The starting design is a 121-residue nanobody (VHH) modelled against a DUF2642 domain-containing protein from Bacillota. Structures and effects on binding are all computational calls, not measurements. Numbering is sequential along each chain and follows no antibody scheme.

Target: MPWQEKIRFLIGQPVGISLTNGQGTSGVLCGTSDRKVLVIEYMYQDQFAMKQYDFYMIQDINGFPPCHNQQPLY

Starting design: QVQLQESGGGLEQPGGSLRLSCATSGVTFDINVMGWYRQAPGKQRELVATFVKRDRILYADFVEGRFTISRDNAKNTVYLQMNGLRPEDTAVYYCHAQELDDDTLEVTEYWGQGTQVTVSS

Folding the sequences together gives this model.
């Protein structure tokens, strides 16, 4: 799984996760447990929750590039 | 095996303060996630504040700047300073930790027994 090799470098960072069903999510990557990826996600109702995604549900995991020159100049 | 011991809960008035402590022992690998959850009667357990890795801190929006998470690495202890307490903060507060095995990237989750925080009017 190509994305599994990325996990070591992404733990502790915000990530985007694309799922095999075409949906996506984002959160802070915490690690793996029992063939699941653990992510702290910002939920509806302004709360964080620890979520788990089975490996087979995951298409890819990516970090976010720094926002270049999108400073809050306004 | 990781063991978590909470302390510092109690009864307080609205606007008051409490400081929760969570001492950690028995760590074999690294603690990757360390922080606090709370659960009020009839509600789901919800994250309050947590460290992730070395420097990332997350706070729930309901904290609204009133609580501060901190740690003392020499004592293996994480704190939650709770100011401006409200009746809605009444809950059992649980210390939570994830121990990360750097080789396998597997985490094991650990929970404290909880400490009661009660804010009355």
């Amino acid at each position: 799984m190509p994305w599994q090799e990325k996990i070591r470098f992404l733990i502790g960072q915000p990530v985007g996760i694309s799922l095999t069903n075409g949906q996506g999510t984002s959160g802070v990557l915490c690690g793996t447990s029992d063939r699941k990826v653990l992510v702290i996600e910002y939920m509806y109702q302004d709360q964080f929750a620890m979520k788990q995604y089975d490996f087979y549900m995951i298409q890819d995991i990516n970090g976010f590039p720094p926002c270049h020159n999108q400073q809050p100049l306004y | 095996q990781v063991q978590l011991q909470e302390s510092g809960g109690g009864l307080e008035q609205p606007g008051g303060s409490l400081r929760l402590s969570c001492a950690t022992s028995g760590v074999t690998f690294d603690i990757n996630v360390m922080g606090w959850y709370r659960q009020a009667p009839g509600k789901q357990r919800e994250l309050v504040a947590t460290f992730v890795k070395r420097d990332r801190i997350l706070y729930a929006d309901f904290v609204e700047g009133r609580f501060t998470i901190s740690r003392d690495n020499a004592k293996n202890t994480v704190y939650l300073q709770m100011n401006g307490l409200r009746p809605e903060d009444t809950a059992v507060y649980y210390c939570h930790a994830q121990e990360l095995d750097d080789d396998t990237l597997e985490v094991t989750e650990y929970w404290g027994q909880g400490t009661q925080v009660t804010v009355s009017s």

The binder's CDR3 lies beside the target's helical I7 and R8 and pairs backbone to backbone with the target's strand at T32. CDR1 meets target C30, and CDR2 covers target G12, P14, V28 and I40. The framework reaches target Y42, D46, Q47 and F48.

The first variant is K53G, which removes a CDR2 lysine that rests against target I11 and G12. Its predicted effect on binding is neutral. The glycine makes no lasting contact, and binder V52 also loses touch with target G12, so these contacts appear dispensable. The running best keeps K53.

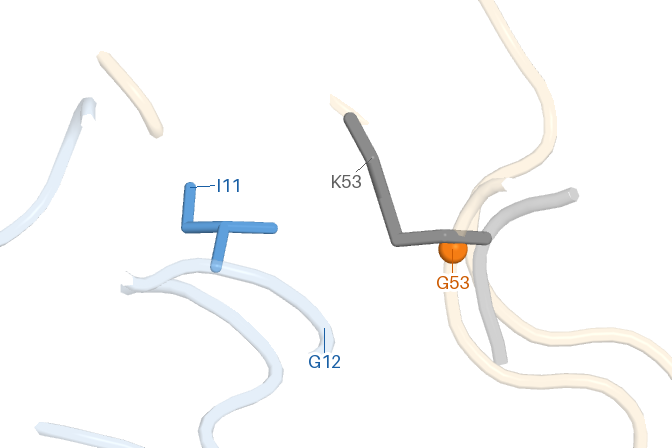
Close-up of K53G with target I11 and G12, showing the old side chain in gray, the new one in orange and the target's residues in blue. In every panel, a dashed line is a polar contact in that particular model; only those that persist from model to model count as bonds in the text.

D102W changes a CDR3 aspartate that hydrogen-bonds to target R8 through its backbone. As far as predicted binding goes, the mutation is beneficial. The tryptophan keeps that bond and lies against target R8 and I11. Binder V107 gains contact with target G31, while binder N32 loses its bond to target C30 and binder L105 leaves target I11. The broad ring probably helps by covering the isoleucine and the aliphatic stem of the arginine. D102W is carried forward.

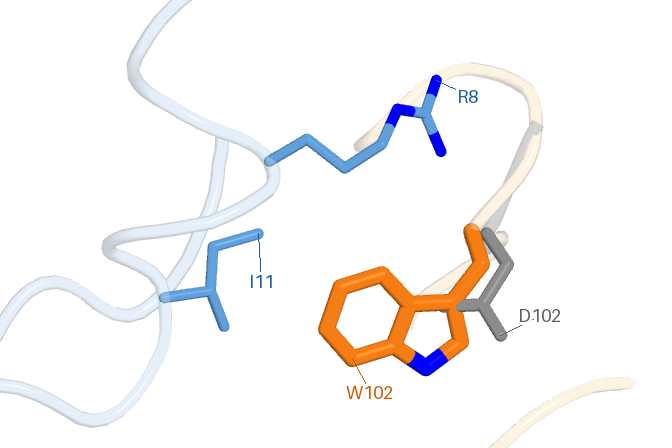
Close-up of D102W with target R8 and I11.

L105V shortens a CDR3 leucine that touches target I7 and R8 and hydrogen-bonds through its backbone to target T32. In the modelled complex, this variant binds about as favorably as the running best. Valine preserves these interactions and adds target I11, but binder E106 loses contact with target S33, and binder V107 with target L38. The gain and losses may cancel, and L105 stays.

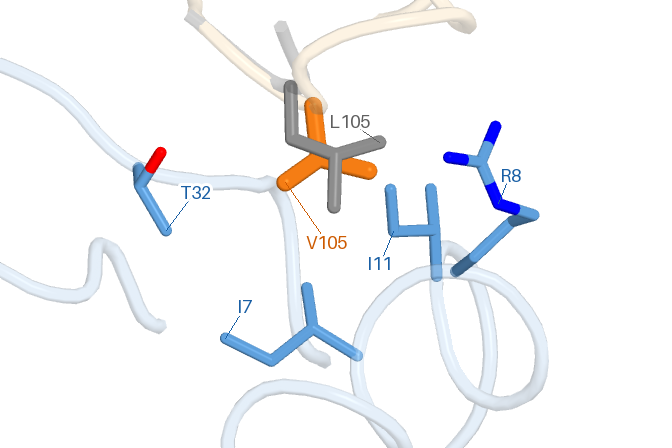
Close-up of L105V with target I7, R8, I11 and T32.

Y59M replaces a CDR2 tyrosine that only grazes target F48. The computed result is improved binding. Methionine is just as marginal to the target, so the contacts do not explain the gain. Y59M joins D102W in the running best.

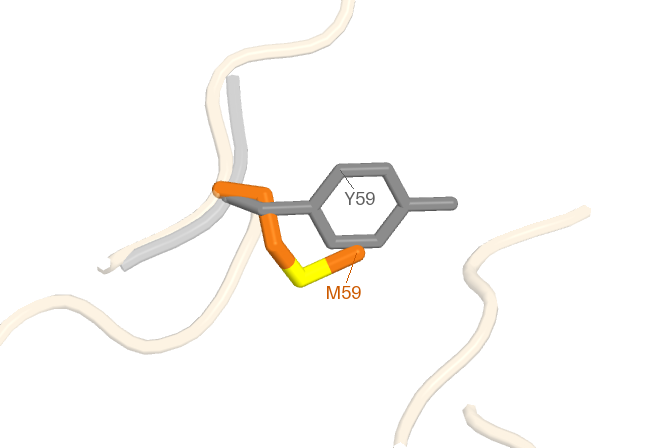
Close-up of Y59M, with no target residue near enough to be drawn.

R56S alters a CDR2 arginine that hydrogen-bonds to the backbone of target G12 and lies across target P14 and V28. The predicted effect is unfavorable for binding. Serine has no persistent contact with the target, and binder V52 loses target G12. The side chain is probably too short to supply either the bond or the packing, and the mutation is dropped.

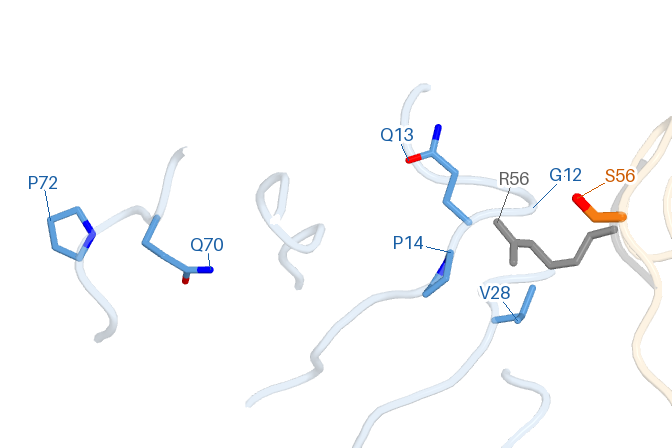
Close-up of R56S with nearby target residues, including G12, P14 and V28.

R56I puts a branched hydrophobic residue in place of the same arginine, at target G12, P14 and V28. For modelled binding, the change is detrimental. Isoleucine merely brushes target G12. It cannot donate a side-chain hydrogen bond and apparently lacks the reach to cover the proline and valine. R56 is retained.

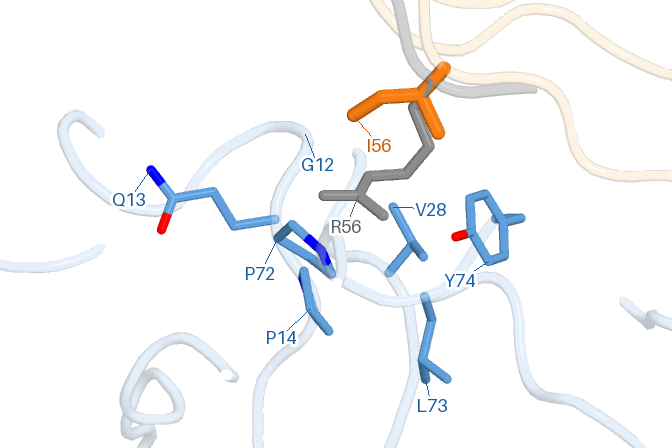
Close-up of R56I with nearby target residues, including G12, P14 and V28.

T50V swaps a hydroxyl for a methyl group on a CDR2 residue at the fringe of target I40. The variant is predicted to bind about as well as the running best. Valine has nearly the same shape and comes no closer to a real contact, which likely leaves its extra hydrophobicity unused. The binder keeps T50.

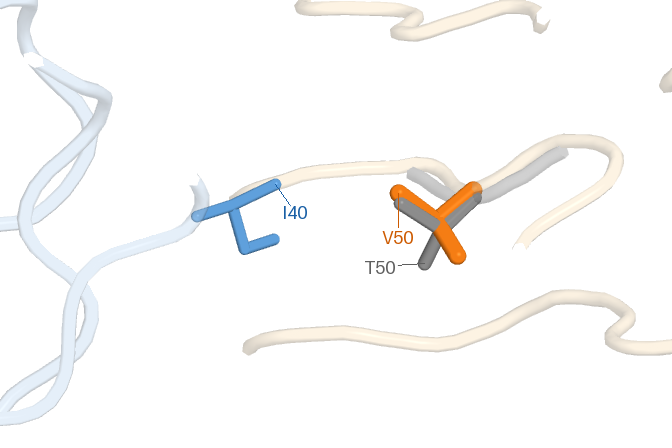
Close-up of T50V with target I40.

E106R reverses the charge of a CDR3 glutamate that sits against target S33 and hydrogen-bonds to the backbone of target D34. The prediction is poorer binding. Arginine loses both interactions and only skims target T32. A carboxylate can accept a hydrogen bond from a backbone amide and an arginine side chain cannot, which may explain why a positive charge does not help even beside an aspartate. E106 stays.

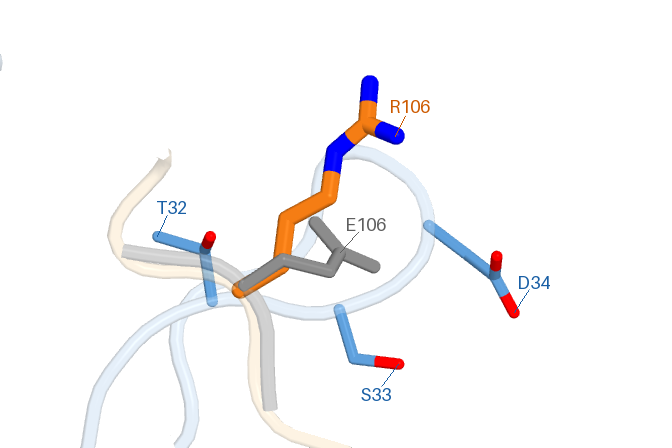
Close-up of E106R with target T32, S33 and D34.

E109Y replaces a CDR3 glutamate that has only slight contact with target Q52. The computed effect on binding is unfavorable. Tyrosine settles against target L38 and hydrogen-bonds to target Q52, so the contacts alone do not account for the decline. The mutation is not kept.

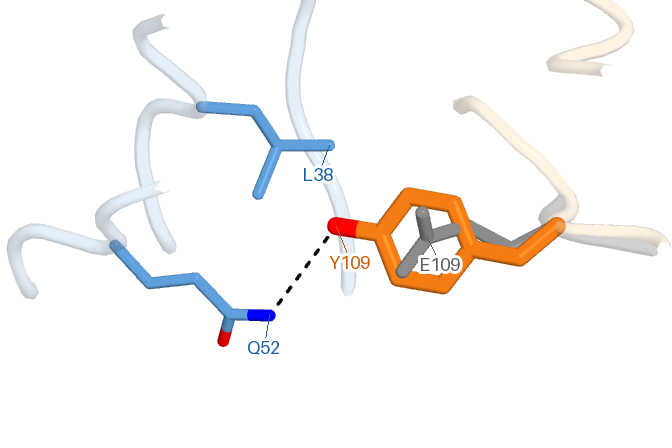
Close-up of E109Y with target L38 and Q52.

L105T introduces a small polar residue where the binder's leucine meets target I7, R8 and T32. In terms of predicted binding, it is neutral. Threonine keeps the backbone bonds, reaches target I11 and adds a side-chain hydrogen bond to target T32. Nearby, binder D103 takes over from W102 in bonding to target R8, and binder E106 gains contact with target T32. However, binder W102 no longer lies against target R8, and binder V107 leaves target G31. As with valine, the loop seems to trade contacts while its backbone pairing holds. L105 remains.

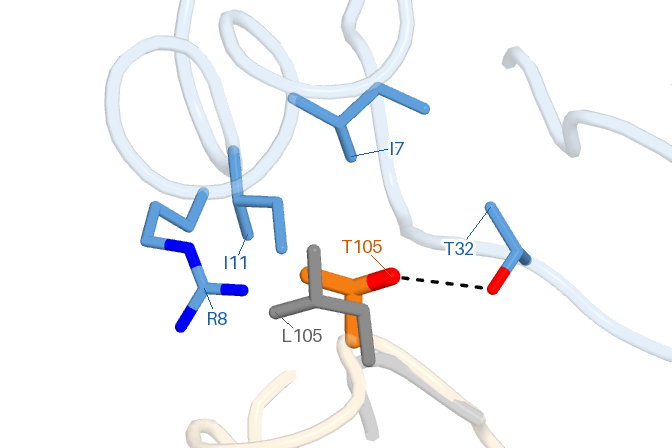
Close-up of L105T with target I7, R8, I11 and T32.

V107F enlarges a CDR3 valine that fits against target G31 and L38 and pairs with the backbone of target T32. In the computed complex, this variant binds far less favorably than the running best. No reliable binding arrangement emerges, so its contacts cannot be described. One plausible reason is that the ring has no room beside the target's strand and disrupts the backbone pairing. V107 is retained.

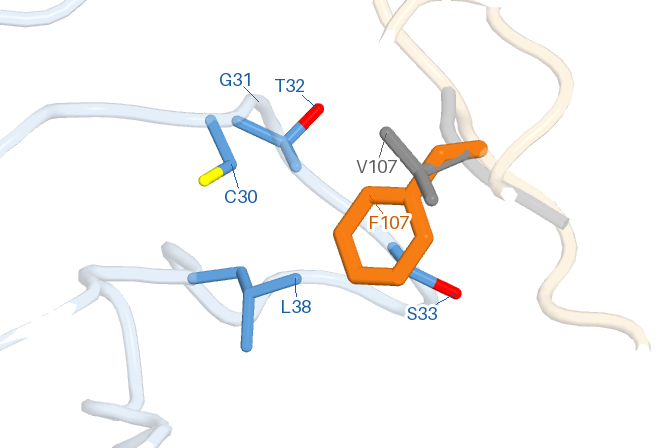
Close-up of V107F with target C30, G31, T32, S33 and L38.

D103N removes the charge from a CDR3 aspartate that now lies at the edge of target R8. Predicted binding is essentially unaffected. Asparagine is equally peripheral, suggesting that attraction between this aspartate and the arginine contributes little. The running best keeps D103.

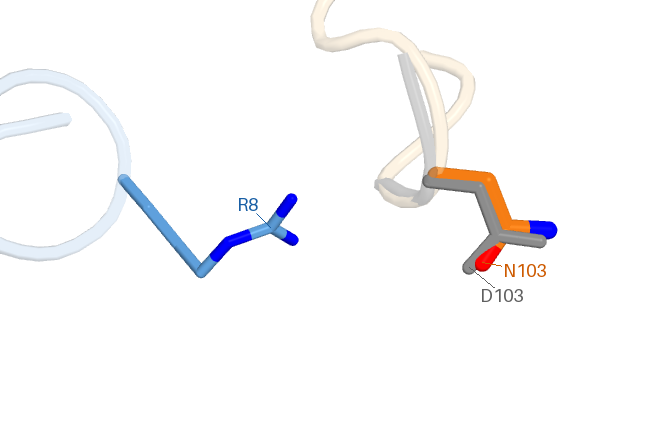
Close-up of D103N with target R8.

W102D restores the original aspartate in place of the tryptophan that covers target R8 and I11, this time with M59 present in the binder. The modelled effect is unfavorable for binding. The backbone bond to target R8 survives, but the side-chain packing goes, as does the contact of binder V107 with target G31. Binder N32, D103 and L105 recover interactions with target C30, R8 and I11, respectively, yet these apparently do not make up for the ring. W102 stays.

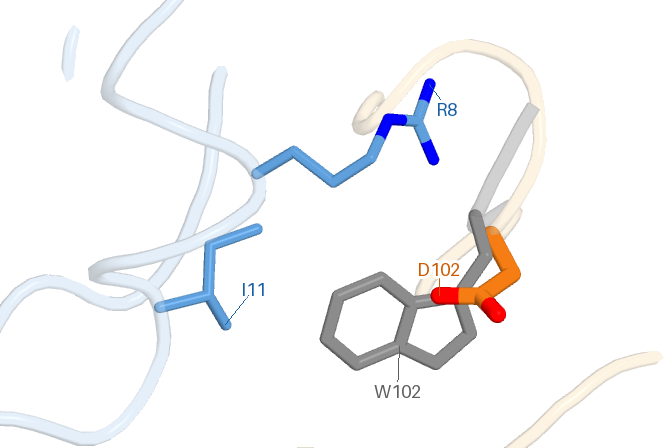
Close-up of W102D with target R8 and I11.

V52Y places an aromatic residue where a CDR2 valine contacts target G12 and V28. As far as computed binding goes, it is detrimental. Tyrosine touches the same residues, but binder R56 loses its bond to target G12 and its contacts with target P14 and V28. The ring probably crowds out the arginine, in line with the cost of replacing that residue directly. The binder keeps V52.

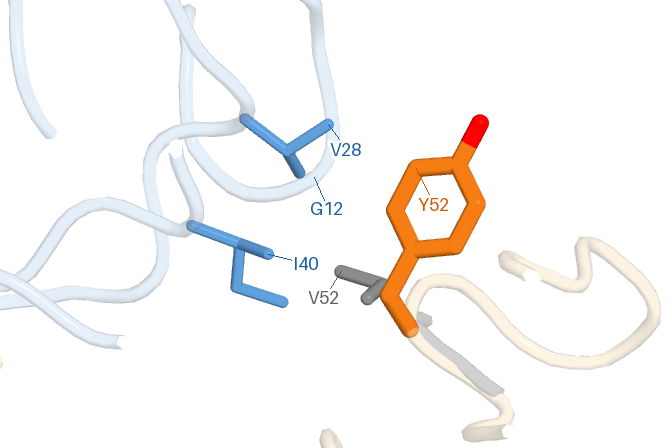
Close-up of V52Y with target G12, V28 and I40.

W102V substitutes a small hydrophobic residue for the tryptophan over target R8 and I11. The variant is predicted to bind less favorably than the running best. Valine keeps only the backbone bond to target R8, although binder D103 regains its bond to that residue and binder L105 returns to target I11. Taken with the aspartate result, this suggests that the position needs a large surface and that hydrophobicity alone is insufficient. W102 is retained.

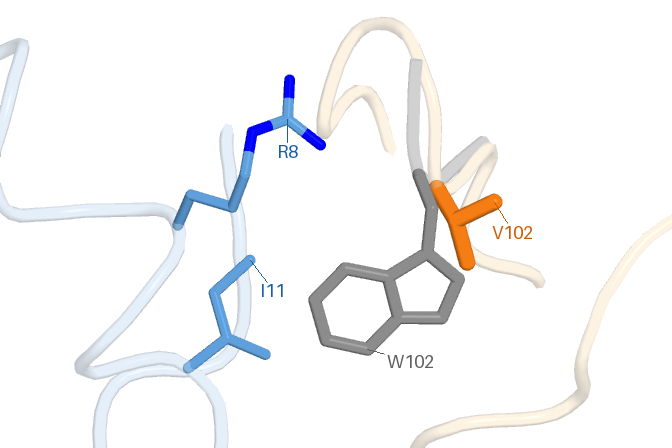
Close-up of W102V with target R8 and I11.

R56V puts a short nonpolar side chain in place of the binder arginine that spans target G12, P14 and V28. The computed outcome is poorer binding. Valine makes only glancing contact with target G12, and a restored bond from binder N32 to target C30 does not compensate. Serine, isoleucine and valine all lack arginine's length and guanidinium group, so either feature or both may matter. R56 stays.

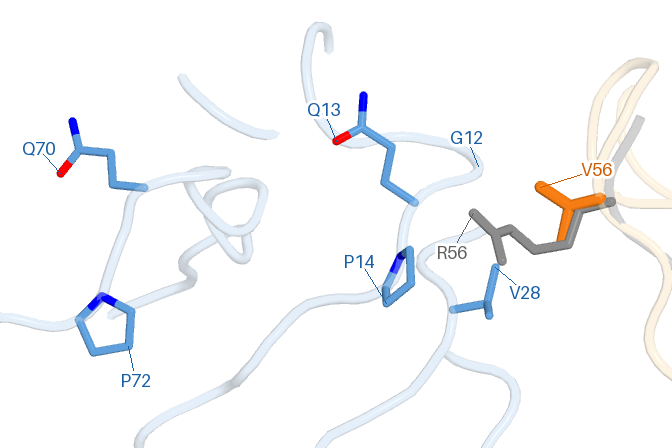
Close-up of R56V with nearby target residues, including G12, P14 and V28.

Q98L replaces a CDR3 glutamine that lies loosely near target C30, L38 and M50. The predicted effect is favorable for binding. Leucine makes firm contact with target C30, and binder N32 regains its bond to that residue's backbone, while binder V107 loses contact with target G31. A nonpolar side chain probably suits this hydrophobic patch better than an amide does. Q98L is carried forward.

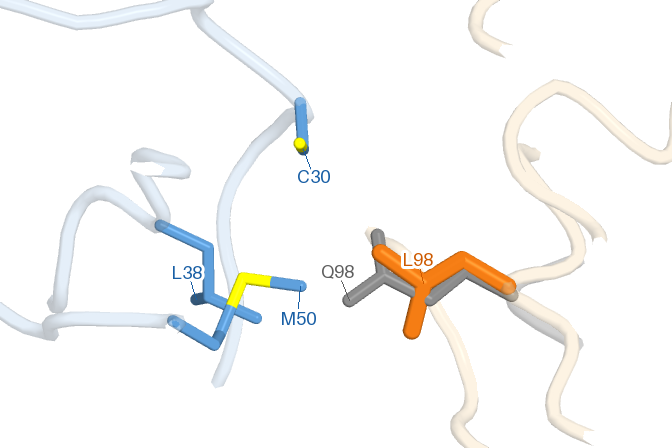
Close-up of Q98L with target C30, L38 and M50.

The best design overall is Y59M+Q98L+D102W. It is predicted to bind far better than the starting design, and its interface is modelled with confidence.

Final design: QVQLQESGGGLEQPGGSLRLSCATSGVTFDINVMGWYRQAPGKQRELVATFVKRDRILMADFVEGRFTISRDNAKNTVYLQMNGLRPEDTAVYYCHALELDWDTLEVTEYWGQGTQVTVSS

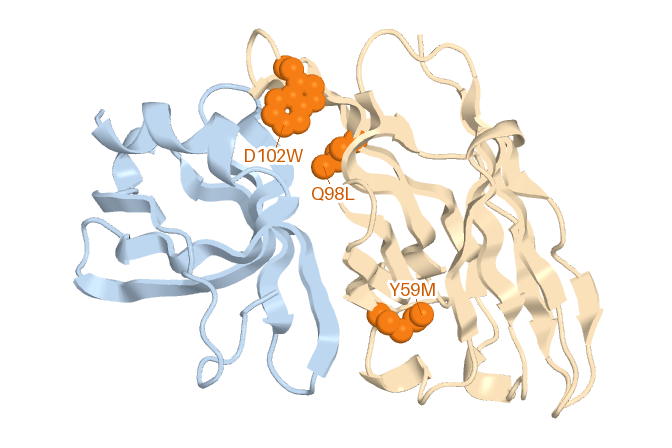
The whole final complex, with the target in pale blue, the binder in pale orange and the side chains that differ from the start as orange spheres.

For this target, the predictions favor a large aromatic residue at binder position 102 to cover target R8 and I11, and leucine at 98 against target C30. They favor arginine at 56, reaching the backbone of target G12 across P14 and V28, and glutamate at 106, bonding to the backbone of target D34. Binder positions 105 and 107 carry the backbone pairing with target T32. Position 105 accepts leucine, valine or threonine, whereas 107 appears to need a compact side chain, as does 52 beside the binder's arginine. Methionine is preferred to tyrosine at 59, for no evident structural reason, and the substitutions tried at 50, 53 and 103 make little difference. The changes that the predictions disfavor are aromatic bulk at binder positions 52 and especially 107, shorter side chains at 56 or 102, charge reversal at 106, and tyrosine at 109.